The target is a DNA-binding domain-containing protein from Pseudomonadota, shown here as a sequence that may be one domain of the whole: MVEIEPAVADLAPTADQLTPYDEARLRLYLRLLDAEAEGADWREVARIVLKRDPAREPGRSRLCWSTHLSRARWIAGRCFGEAISPGTRKSRRK
The binder is a 64-residue minibinder, and the first working design is: MSLRELIELARKIIRKLEKSGKMPPEFVRILEKLVDEIAEEEDEDDEEDRRILMRLLEILRRAQ

Co-folded model of the target and the binder:
């Protein structure tokens, strides 16, 4: 199935509420969370999911990936009233 | 689990969370819209849609 996705900005929103940008990109956020759960390499995620070129633009691609992943996590936590647990300073994923 | 079964389960859980007041209305709206879009485009062999729904269900399950 083919879907036309909205353009991905260099940096995800940081507003403390859901934005129209987020509403249009919920699939993107879920894909990022799924790739994270699988331990995917961020370069491959940026290239495949975010359509960025980390070989050519590693700094921009890294920021695009990291900010959108952080946004996805925040949305998932706020969606249900469960706070993302701030007591675990950085939950080690690796 | 088939794509259709994932869609039905997602709808059920979203409604339960809405009725319990645990999910803000704007999130109910966008999640129902996403699930409806997947259902409208239903292709039982669409692995990406299946993975998206499986990820959503994992997130929703933690909220229950």

Every structure and every outcome described here is computed, and nothing has been measured in a laboratory.

The first design makes two swaps in the binder's third helix, Arg51 to Phe and Leu60 to Asn. In the working design, Arg51 forms salt bridges with the target's Asp34 and Glu38, while Leu60 rests against the target's Phe80. The paired substitution is predicted to reduce affinity for the target, and by a large margin. The model no longer places the binder reliably, so there are no new contacts to read. A likely reason is the loss of a positive charge facing two acids, though the pair cannot show how much each swap contributes. The working design stands.

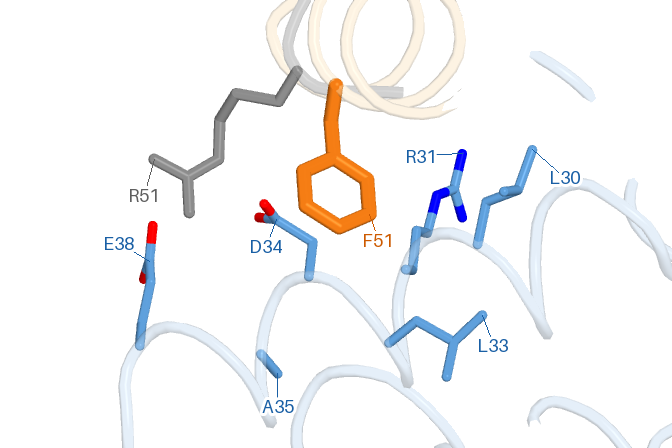
Arg51 to Phe, with the variant laid onto the earlier design's pose: the old side chain is gray, the new one orange, and the target's residues, including Leu30, Asp34 and Glu38, are blue. In every panel, a dashed line is a polar contact in that particular model; the text follows the consensus of the predictions, so the two can differ.

The next design changes Leu60 alone, this time to Phe. The leucine lies on helix 3 and makes a nonpolar contact with the target's Phe80. Predicted affinity for the target after Leu60 to Phe: reduced. The new ring still meets Phe80, so the listed contacts do not explain the loss. The larger side chain may simply fit less well here. Leu60 is kept.

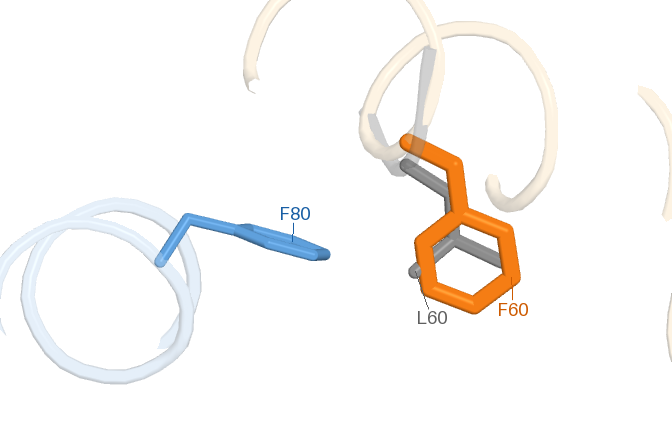
Leu60 to Phe beside the target's Phe80.

Two swaps on helix 2 come next, Phe27 to Glu and Glu41 to Lys. Phe27 sits against the target's Leu18, Ile75 and Cys79, and Glu41 forms a salt bridge with the target's Arg27. For this variant, predicted affinity relative to the working design falls a long way. The binder has no dependable modelled placement, so neither new residue can be assigned contacts. Both changes look unfavorable on simple grounds: one puts a charge where a nonpolar ring was, and the other sets a lysine against an arginine. Their separate costs remain unknown, and neither is carried forward.

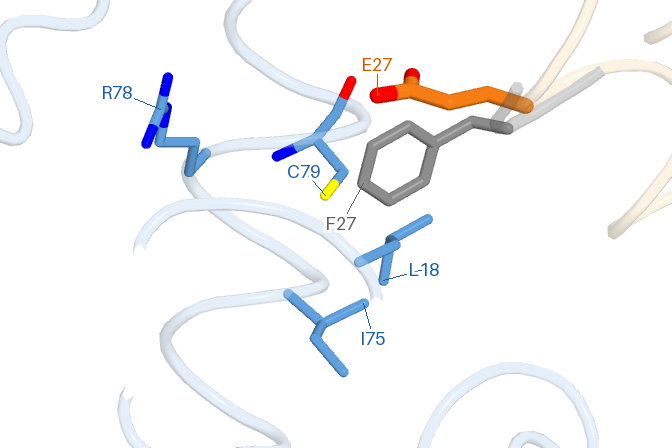
Phe27 to Glu near the target's Leu18, Ile75, Arg78 and Cys79.

The following design combines Phe27 to Leu with Arg55 to Ile. Phe27 has the contacts just described. Arg55, on helix 3, lies along the target's Leu30, Leu33 and Asp34 and forms a salt bridge with Asp34. The double substitution is predicted to reduce affinity for the target. Leu27 still touches Leu18 and Cys79 and now reaches Arg78, but it gives up Ile75. Ile55 keeps Leu30 and Asp34 as neighbors without the salt bridge, and nearby nonpolar contacts from the binder's Glu48, Ile52 and Leu56 thin out as well. Isoleucine has no charge to offer Asp34, which probably accounts for part of the loss. The working design is unchanged.

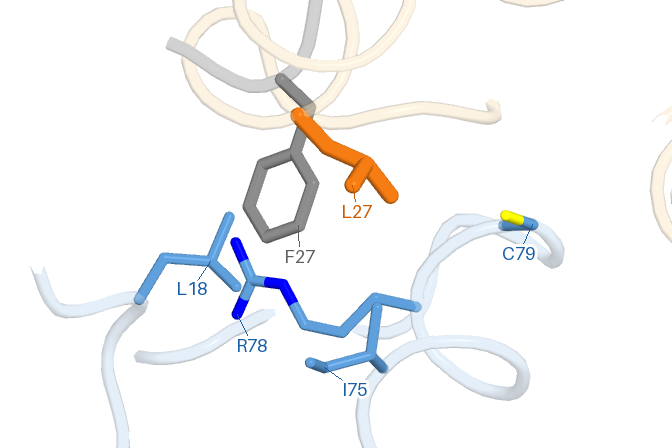
Phe27 to Leu near the target's Leu18, Ile75, Arg78 and Cys79.

Arg51 now changes by itself, to Asn. It is the helix 3 residue that bridges to the target's Asp34 and Glu38. Predicted affinity for the target after Arg51 to Asn: reduced. Asn51 only grazes Asp34, and its contact with Glu38 is gone. Asparagine is polar but neutral, so it cannot replace the salt bridges, which is the probable reason for the decline. Arg51 stays.

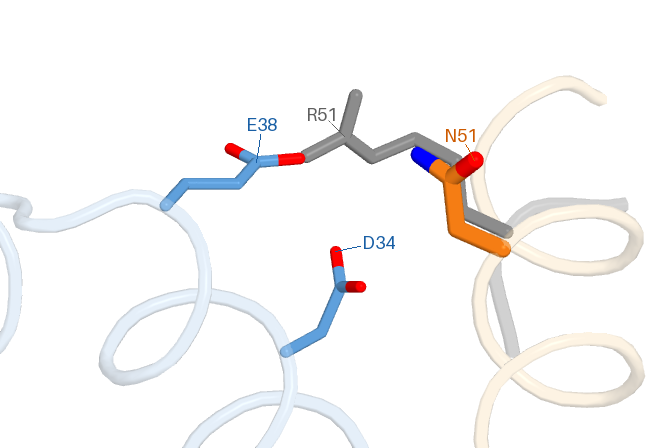
Arg51 to Asn facing the target's Asp34 and Glu38.

The same position is then tried as Arg51 to Lys, which keeps the positive charge opposite Asp34 and Glu38. For the lysine variant, predicted affinity relative to the working design falls. Lys51 has only a slight contact with Asp34 and none listed with Glu38. Charge alone therefore seems insufficient here; arginine's longer side chain and broader charged group probably serve the two acids better. The arginine is retained.

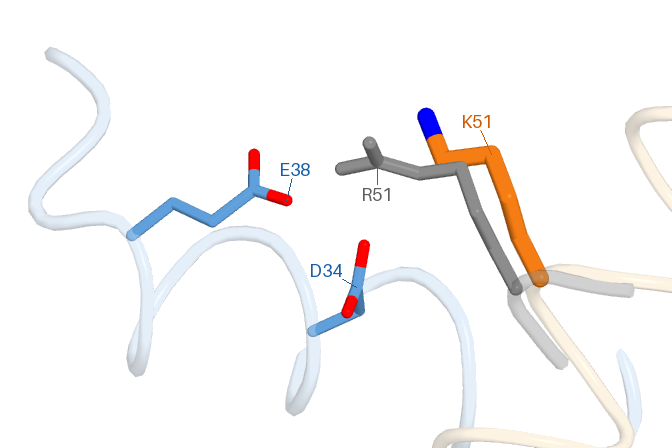
Arg51 to Lys facing the target's Asp34 and Glu38.

Another design pairs Ile30 to Leu on helix 2 with Asp46 to Ser in a loop. Ile30 nestles among the target's Leu18, Glu23 and Leu26, whereas Asp46 has no steady contact with the target. The pair is predicted to be roughly neutral with respect to affinity for the target. Leu30 keeps Glu23 and Leu26 but loses Leu18, and the neighboring salt bridge between the binder's Arg29 and the target's Glu23 disappears. The near-equal result is plausible because one nonpolar side chain replaces another of similar size. With no clear gain, neither swap is adopted.

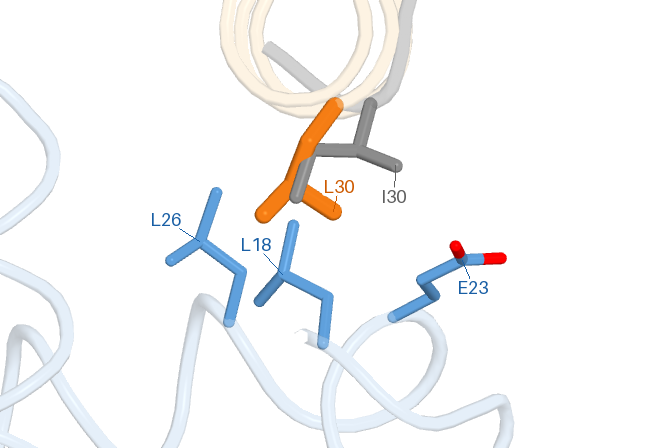
Ile30 to Leu near the target's Leu18, Glu23 and Leu26.

Phe27 to Trp is tested together with Arg51 to Phe. The first position supplies an aromatic ring to the target's Leu18, Ile75 and Cys79, and the second supplies the salt bridges to Asp34 and Glu38. Predicted affinity for the target after both swaps: greatly reduced. The modelled placement is again unreliable, so the tryptophan's own effect cannot be read. Losing the charge at position 51 is a likely contributor, since both other replacements tried there alone are also predicted to weaken binding. The working design remains in place.

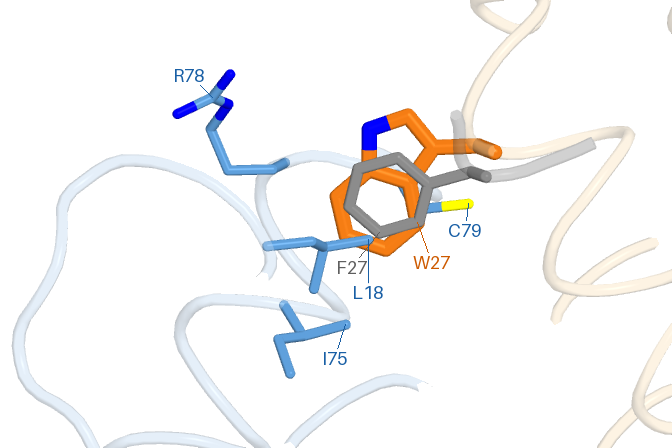
Phe27 to Trp near the target's Leu18, Ile75, Arg78 and Cys79.

Attention moves to the loop before helix 2, with Met23 to Leu and Pro24 to Lys. Met23 touches the target's Phe80, and Pro24 has only marginal contact with Arg78 and Cys79. For this variant, predicted affinity relative to the working design rises. Leu23 meets both Cys79 and Phe80. The Lys24 side chain hydrogen-bonds to the backbone of Arg78, while its own backbone pairs with that of Cys79, and the residue also lies against Cys79 and Gly81. These added polar contacts probably help, even with the like charge of Arg78 close by. The two swaps are not separated, and both enter the working design.

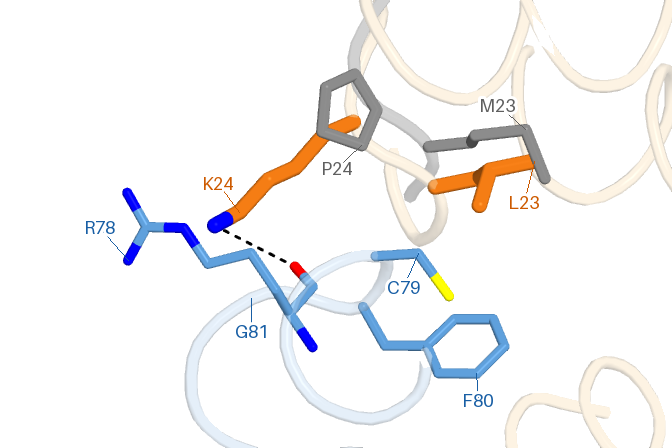
Met23 to Leu and Pro24 to Lys near the target's Arg78, Cys79, Phe80 and Gly81.

From this updated design, Ile30 to Arg is joined with Arg51 to Tyr. Ile30 now contacts the target's Glu23 and Leu26, and Arg51 still bridges to Asp34 and Glu38. The double substitution is predicted to reduce affinity for the target severely. No trustworthy pose emerges, so any new contacts are unknown. Tyrosine lacks the positive charge that faces the two acids, a probable part of the problem; the arginine at position 30 cannot be judged separately. Both original residues stay.

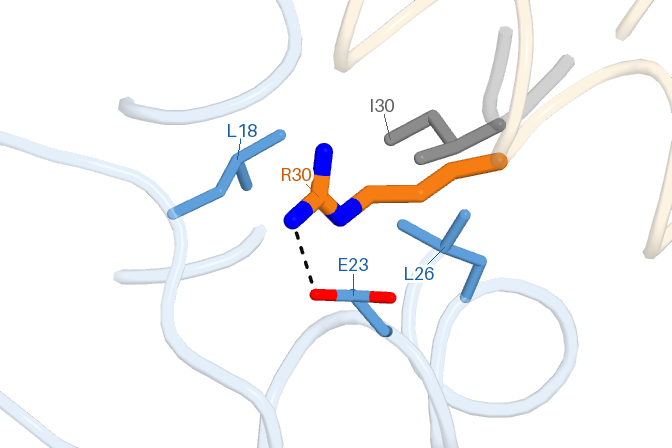
Ile30 to Arg near the target's Leu18, Glu23 and Leu26.

A single swap follows on helix 2, Leu31 to Phe. Leu31 has no steady contact with the target. Predicted affinity for the target after Leu31 to Phe: improved. Phe31 reaches the target's Leu26 and Cys79. Other binder residues shift too: Glu26 gains Leu18, Leu34 gains Leu26 and Arg62 gains Phe80, while Leu23 lets go of Phe80. A larger aromatic side chain covering nonpolar surface is the likely benefit. Phe31 joins the working design.

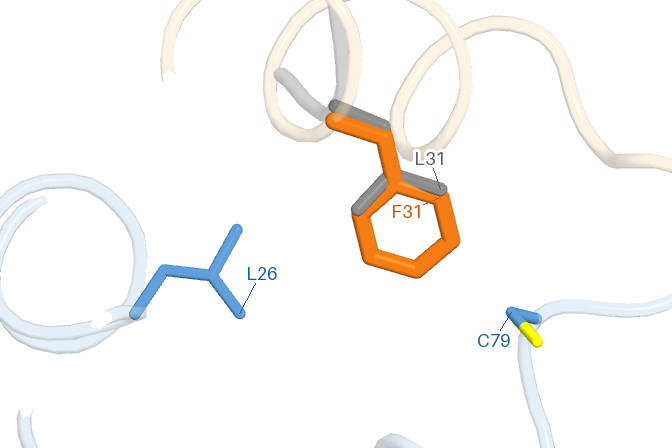
Leu31 to Phe near the target's Leu26 and Cys79.

The next design carries Phe27 to Asn and Arg62 to Gln. Phe27 now touches the target's Leu18, Ile75, Arg78 and Cys79, and Arg62, on helix 3, lies against Phe80. For this variant, predicted affinity relative to the working design falls steeply. Asn27 keeps only Cys79, adding a hydrogen bond to its backbone, and Gln62 has no steady contact. Leu23, Ile59 and Leu60 of the binder gain Phe80, but Lys24 loses its hydrogen bonds to Arg78 and Cys79. Trading a large nonpolar ring for a small polar group probably costs more than one hydrogen bond returns. Neither swap is kept.

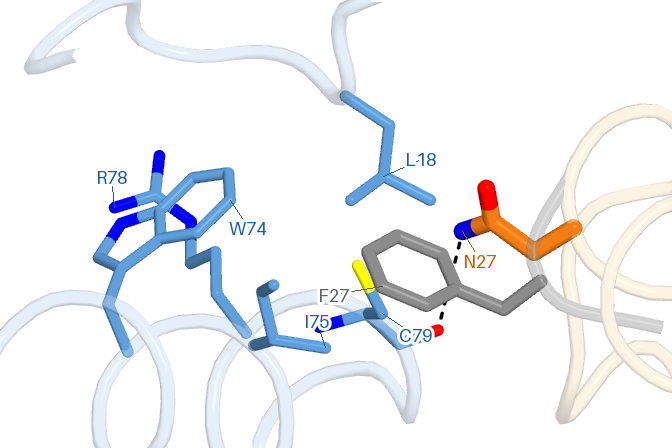
Phe27 to Asn near the target's Leu18, Trp74, Ile75, Arg78 and Cys79.

Two more helix 2 swaps are made together, Phe31 to Leu and Glu37 to Tyr. Phe31 covers the target's Leu26 and Cys79; Glu37 lightly touches Arg27. The pair is predicted to reduce affinity for the target by a large margin. Leu31 loses steady contact, and Tyr37 makes only faint contact with Val2, Glu3 and Arg27. The binder's Lys24, Glu26 and Leu34 also lose nonpolar contacts, though Leu56 gains Leu30. The missing aromatic ring at position 31 is a likely factor, consistent with the gain when it was introduced alone. What Tyr37 adds is not isolated. The working design keeps Phe31 and Glu37.

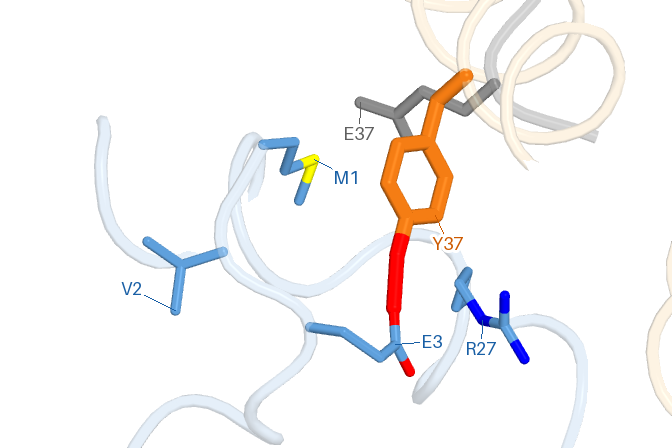
Glu37 to Tyr near the target's Met1, Val2, Glu3 and Arg27.

Leu34 to Glu, on helix 2, is paired with Ile59 to Met, on helix 3. Leu34 lies over the target's Leu26 and Arg27, and Ile59 meets Ala76. Predicted affinity for the target after this pair of swaps: greatly reduced. Glu34 keeps both neighbors and even forms a salt bridge with Arg27, while Met59 still touches Ala76. The binder's Leu23 gains Phe80 as Arg62 loses it. One possible reason is the cost of placing a charge beside nonpolar Leu26, but the contacts alone do not account for so large a drop. Both changes are dropped.

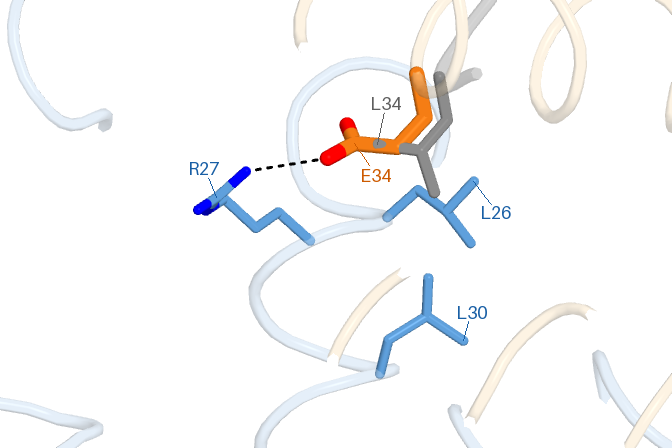
Leu34 to Glu near the target's Leu26, Arg27 and Leu30.

Lys24 to Leu is tried with Leu56 to Val. Lys24 has its side-chain hydrogen bond to the backbone of Arg78, its backbone pairing with Cys79, and contacts with Cys79, Phe80 and Gly81. Leu56, on helix 3, lightly touches Leu30. For this variant, predicted affinity relative to the working design falls. Leu24 retains everything except the hydrogen bond to Arg78, and Val56 sits more firmly against Leu30. The lost hydrogen bond, which leucine's nonpolar side chain cannot make, is the likeliest cause. Lys24 and Leu56 remain.

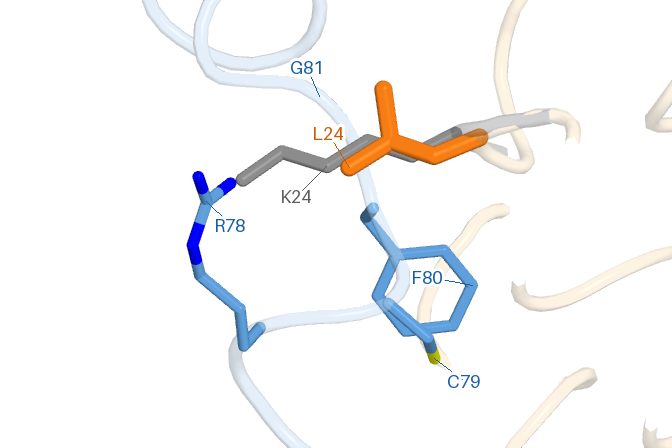
Lys24 to Leu near the target's Arg78, Cys79, Phe80 and Gly81.

Two small residues change next: Ser20 to Ala on helix 1 and Ala63 to Gly on helix 3. Ser20 has no steady contact with the target, and Ala63 touches Phe80. The double substitution is predicted to enhance affinity for the target. Ala20 remains clear of the target, and Gly63 has less contact with Phe80 than alanine had, while the binder's Leu23 regains that residue. These modest shifts do not clearly explain the gain, nor do they show which swap matters. Both are carried forward.

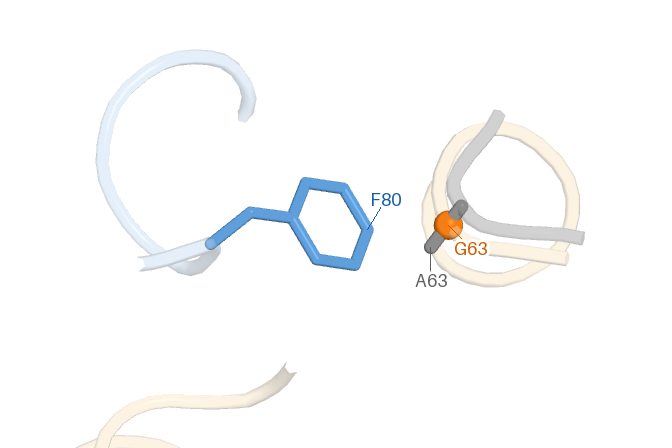
Ala63 to Gly beside the target's Phe80.

Asp36 to Asn, on helix 2, is then combined with Glu58 to Arg, on helix 3. Neither original residue makes steady contact with the target. Predicted affinity for the target after the two swaps: essentially unchanged. Asn36 and Arg58 stay out of contact as well, which fits the flat result even though both swaps alter charge. The working design keeps its acids.

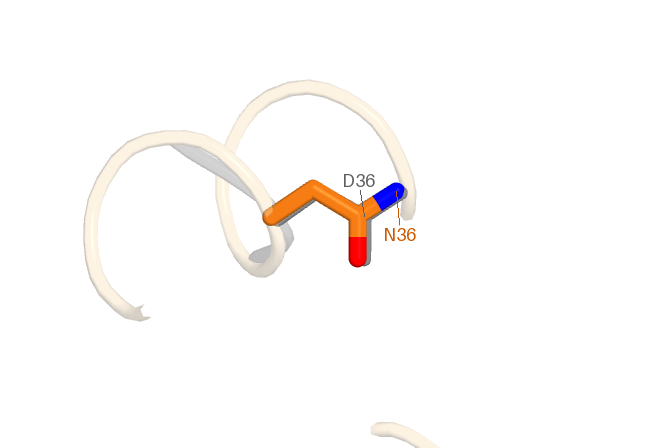
Asp36 to Asn, with no target residue close enough to be drawn.

Lys22 to Met is a single swap in the loop. The lysine's backbone hydrogen-bonds to the backbone of the target's Gly81. For the methionine variant, predicted affinity relative to the working design stays about level. Met22 keeps the same hydrogen bond, and because the side chain takes no part in it, a near-neutral outcome is reasonable. Lys22 is retained.

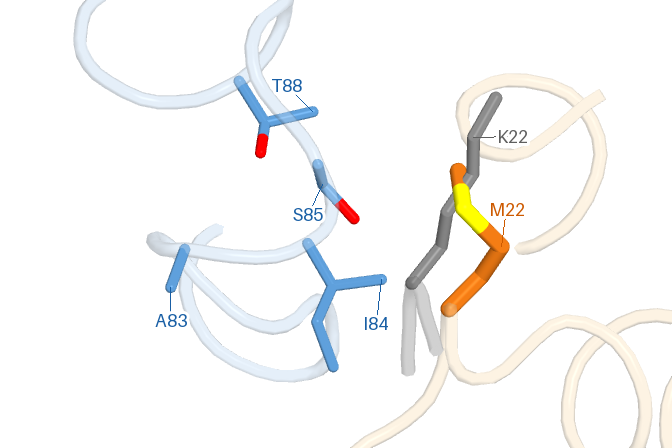
Lys22 to Met near the target's Ala83, Ile84, Ser85 and Thr88.

The last design joins Ile30 to Met with Leu57 to Ile. Ile30 touches the target's Leu18, Glu23 and Leu26; Leu57, on helix 3, has no steady contact. The pair is predicted to be roughly neutral with respect to affinity for the target. Met30 meets the same three residues, and Ile57 remains out of contact. The salt bridge from the binder's Arg29 to Glu23 is lost without a clear penalty. Preserved nonpolar contact at position 30 probably explains the level result. Neither swap is adopted.

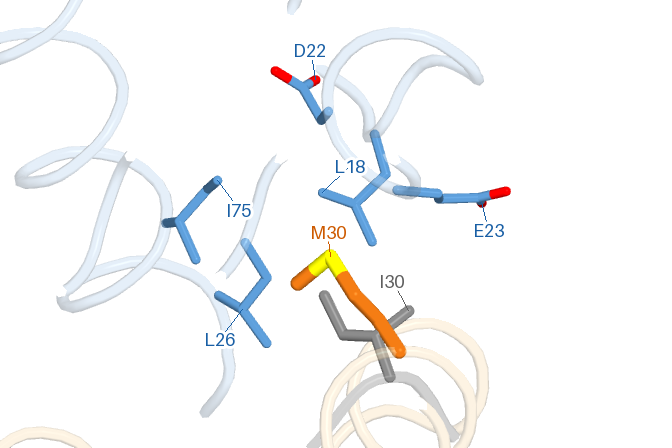
Ile30 to Met near the target's Leu18, Asp22, Glu23, Leu26 and Ile75.

The best design overall is therefore the one carrying Met23 to Leu, Pro24 to Lys, Leu31 to Phe, Ser20 to Ala and Ala63 to Gly, with predicted affinity far above that of the starting design: MSLRELIELARKIIRKLEKAGKLKPEFVRIFEKLVDEIAEEEDEDDEEDRRILMRLLEILRRGQ

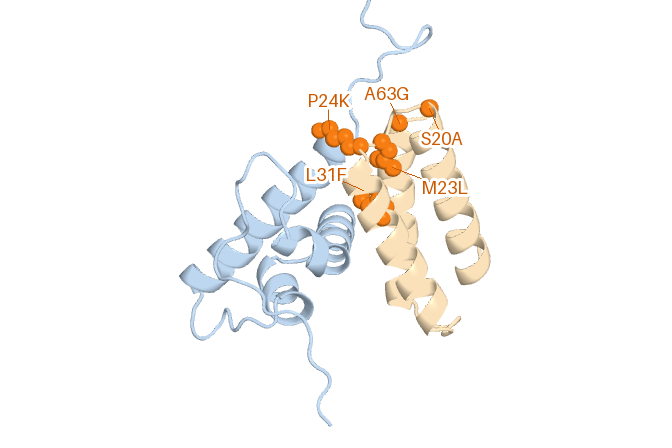
The whole final complex, with the target pale blue, the binder pale orange, and the side chains that differ from the start shown as orange spheres.

Taken together, the predictions favor a binder that offers this target nonpolar side chains from helix 2 and well-placed positive charge from helix 3. Position 27 appears to want phenylalanine, against Leu18, Trp74, Ile75, Arg78 and Cys79; every replacement tried there scores lower, though always alongside another swap. Position 31 favors phenylalanine over leucine, as the single swap shows. Position 30 tolerates isoleucine, leucine or methionine, while arginine appears only in a failing pair. Leucine is the safer choice at position 34, with the same caution about pairing.

On helix 3, arginine at position 51 has the clearest support: asparagine and lysine each weaken the prediction on their own. Arginine at 55 also pairs with Asp34, but its replacement was tested only in combination. Leucine is preferred to phenylalanine at 60.

In the loop, lysine at 24 is favored for its hydrogen bond to the backbone of Arg78, with some doubt because its swaps came in pairs. Position 22 contributes through its backbone, so its side chain seems freer to vary.

The changes to avoid are losing the arginine that faces Asp34 and Glu38, and, more tentatively, putting charged or small polar groups where helix 2 meets the target's nonpolar surface. A new salt bridge or hydrogen bond does not guarantee a predicted gain if it replaces a good nonpolar contact.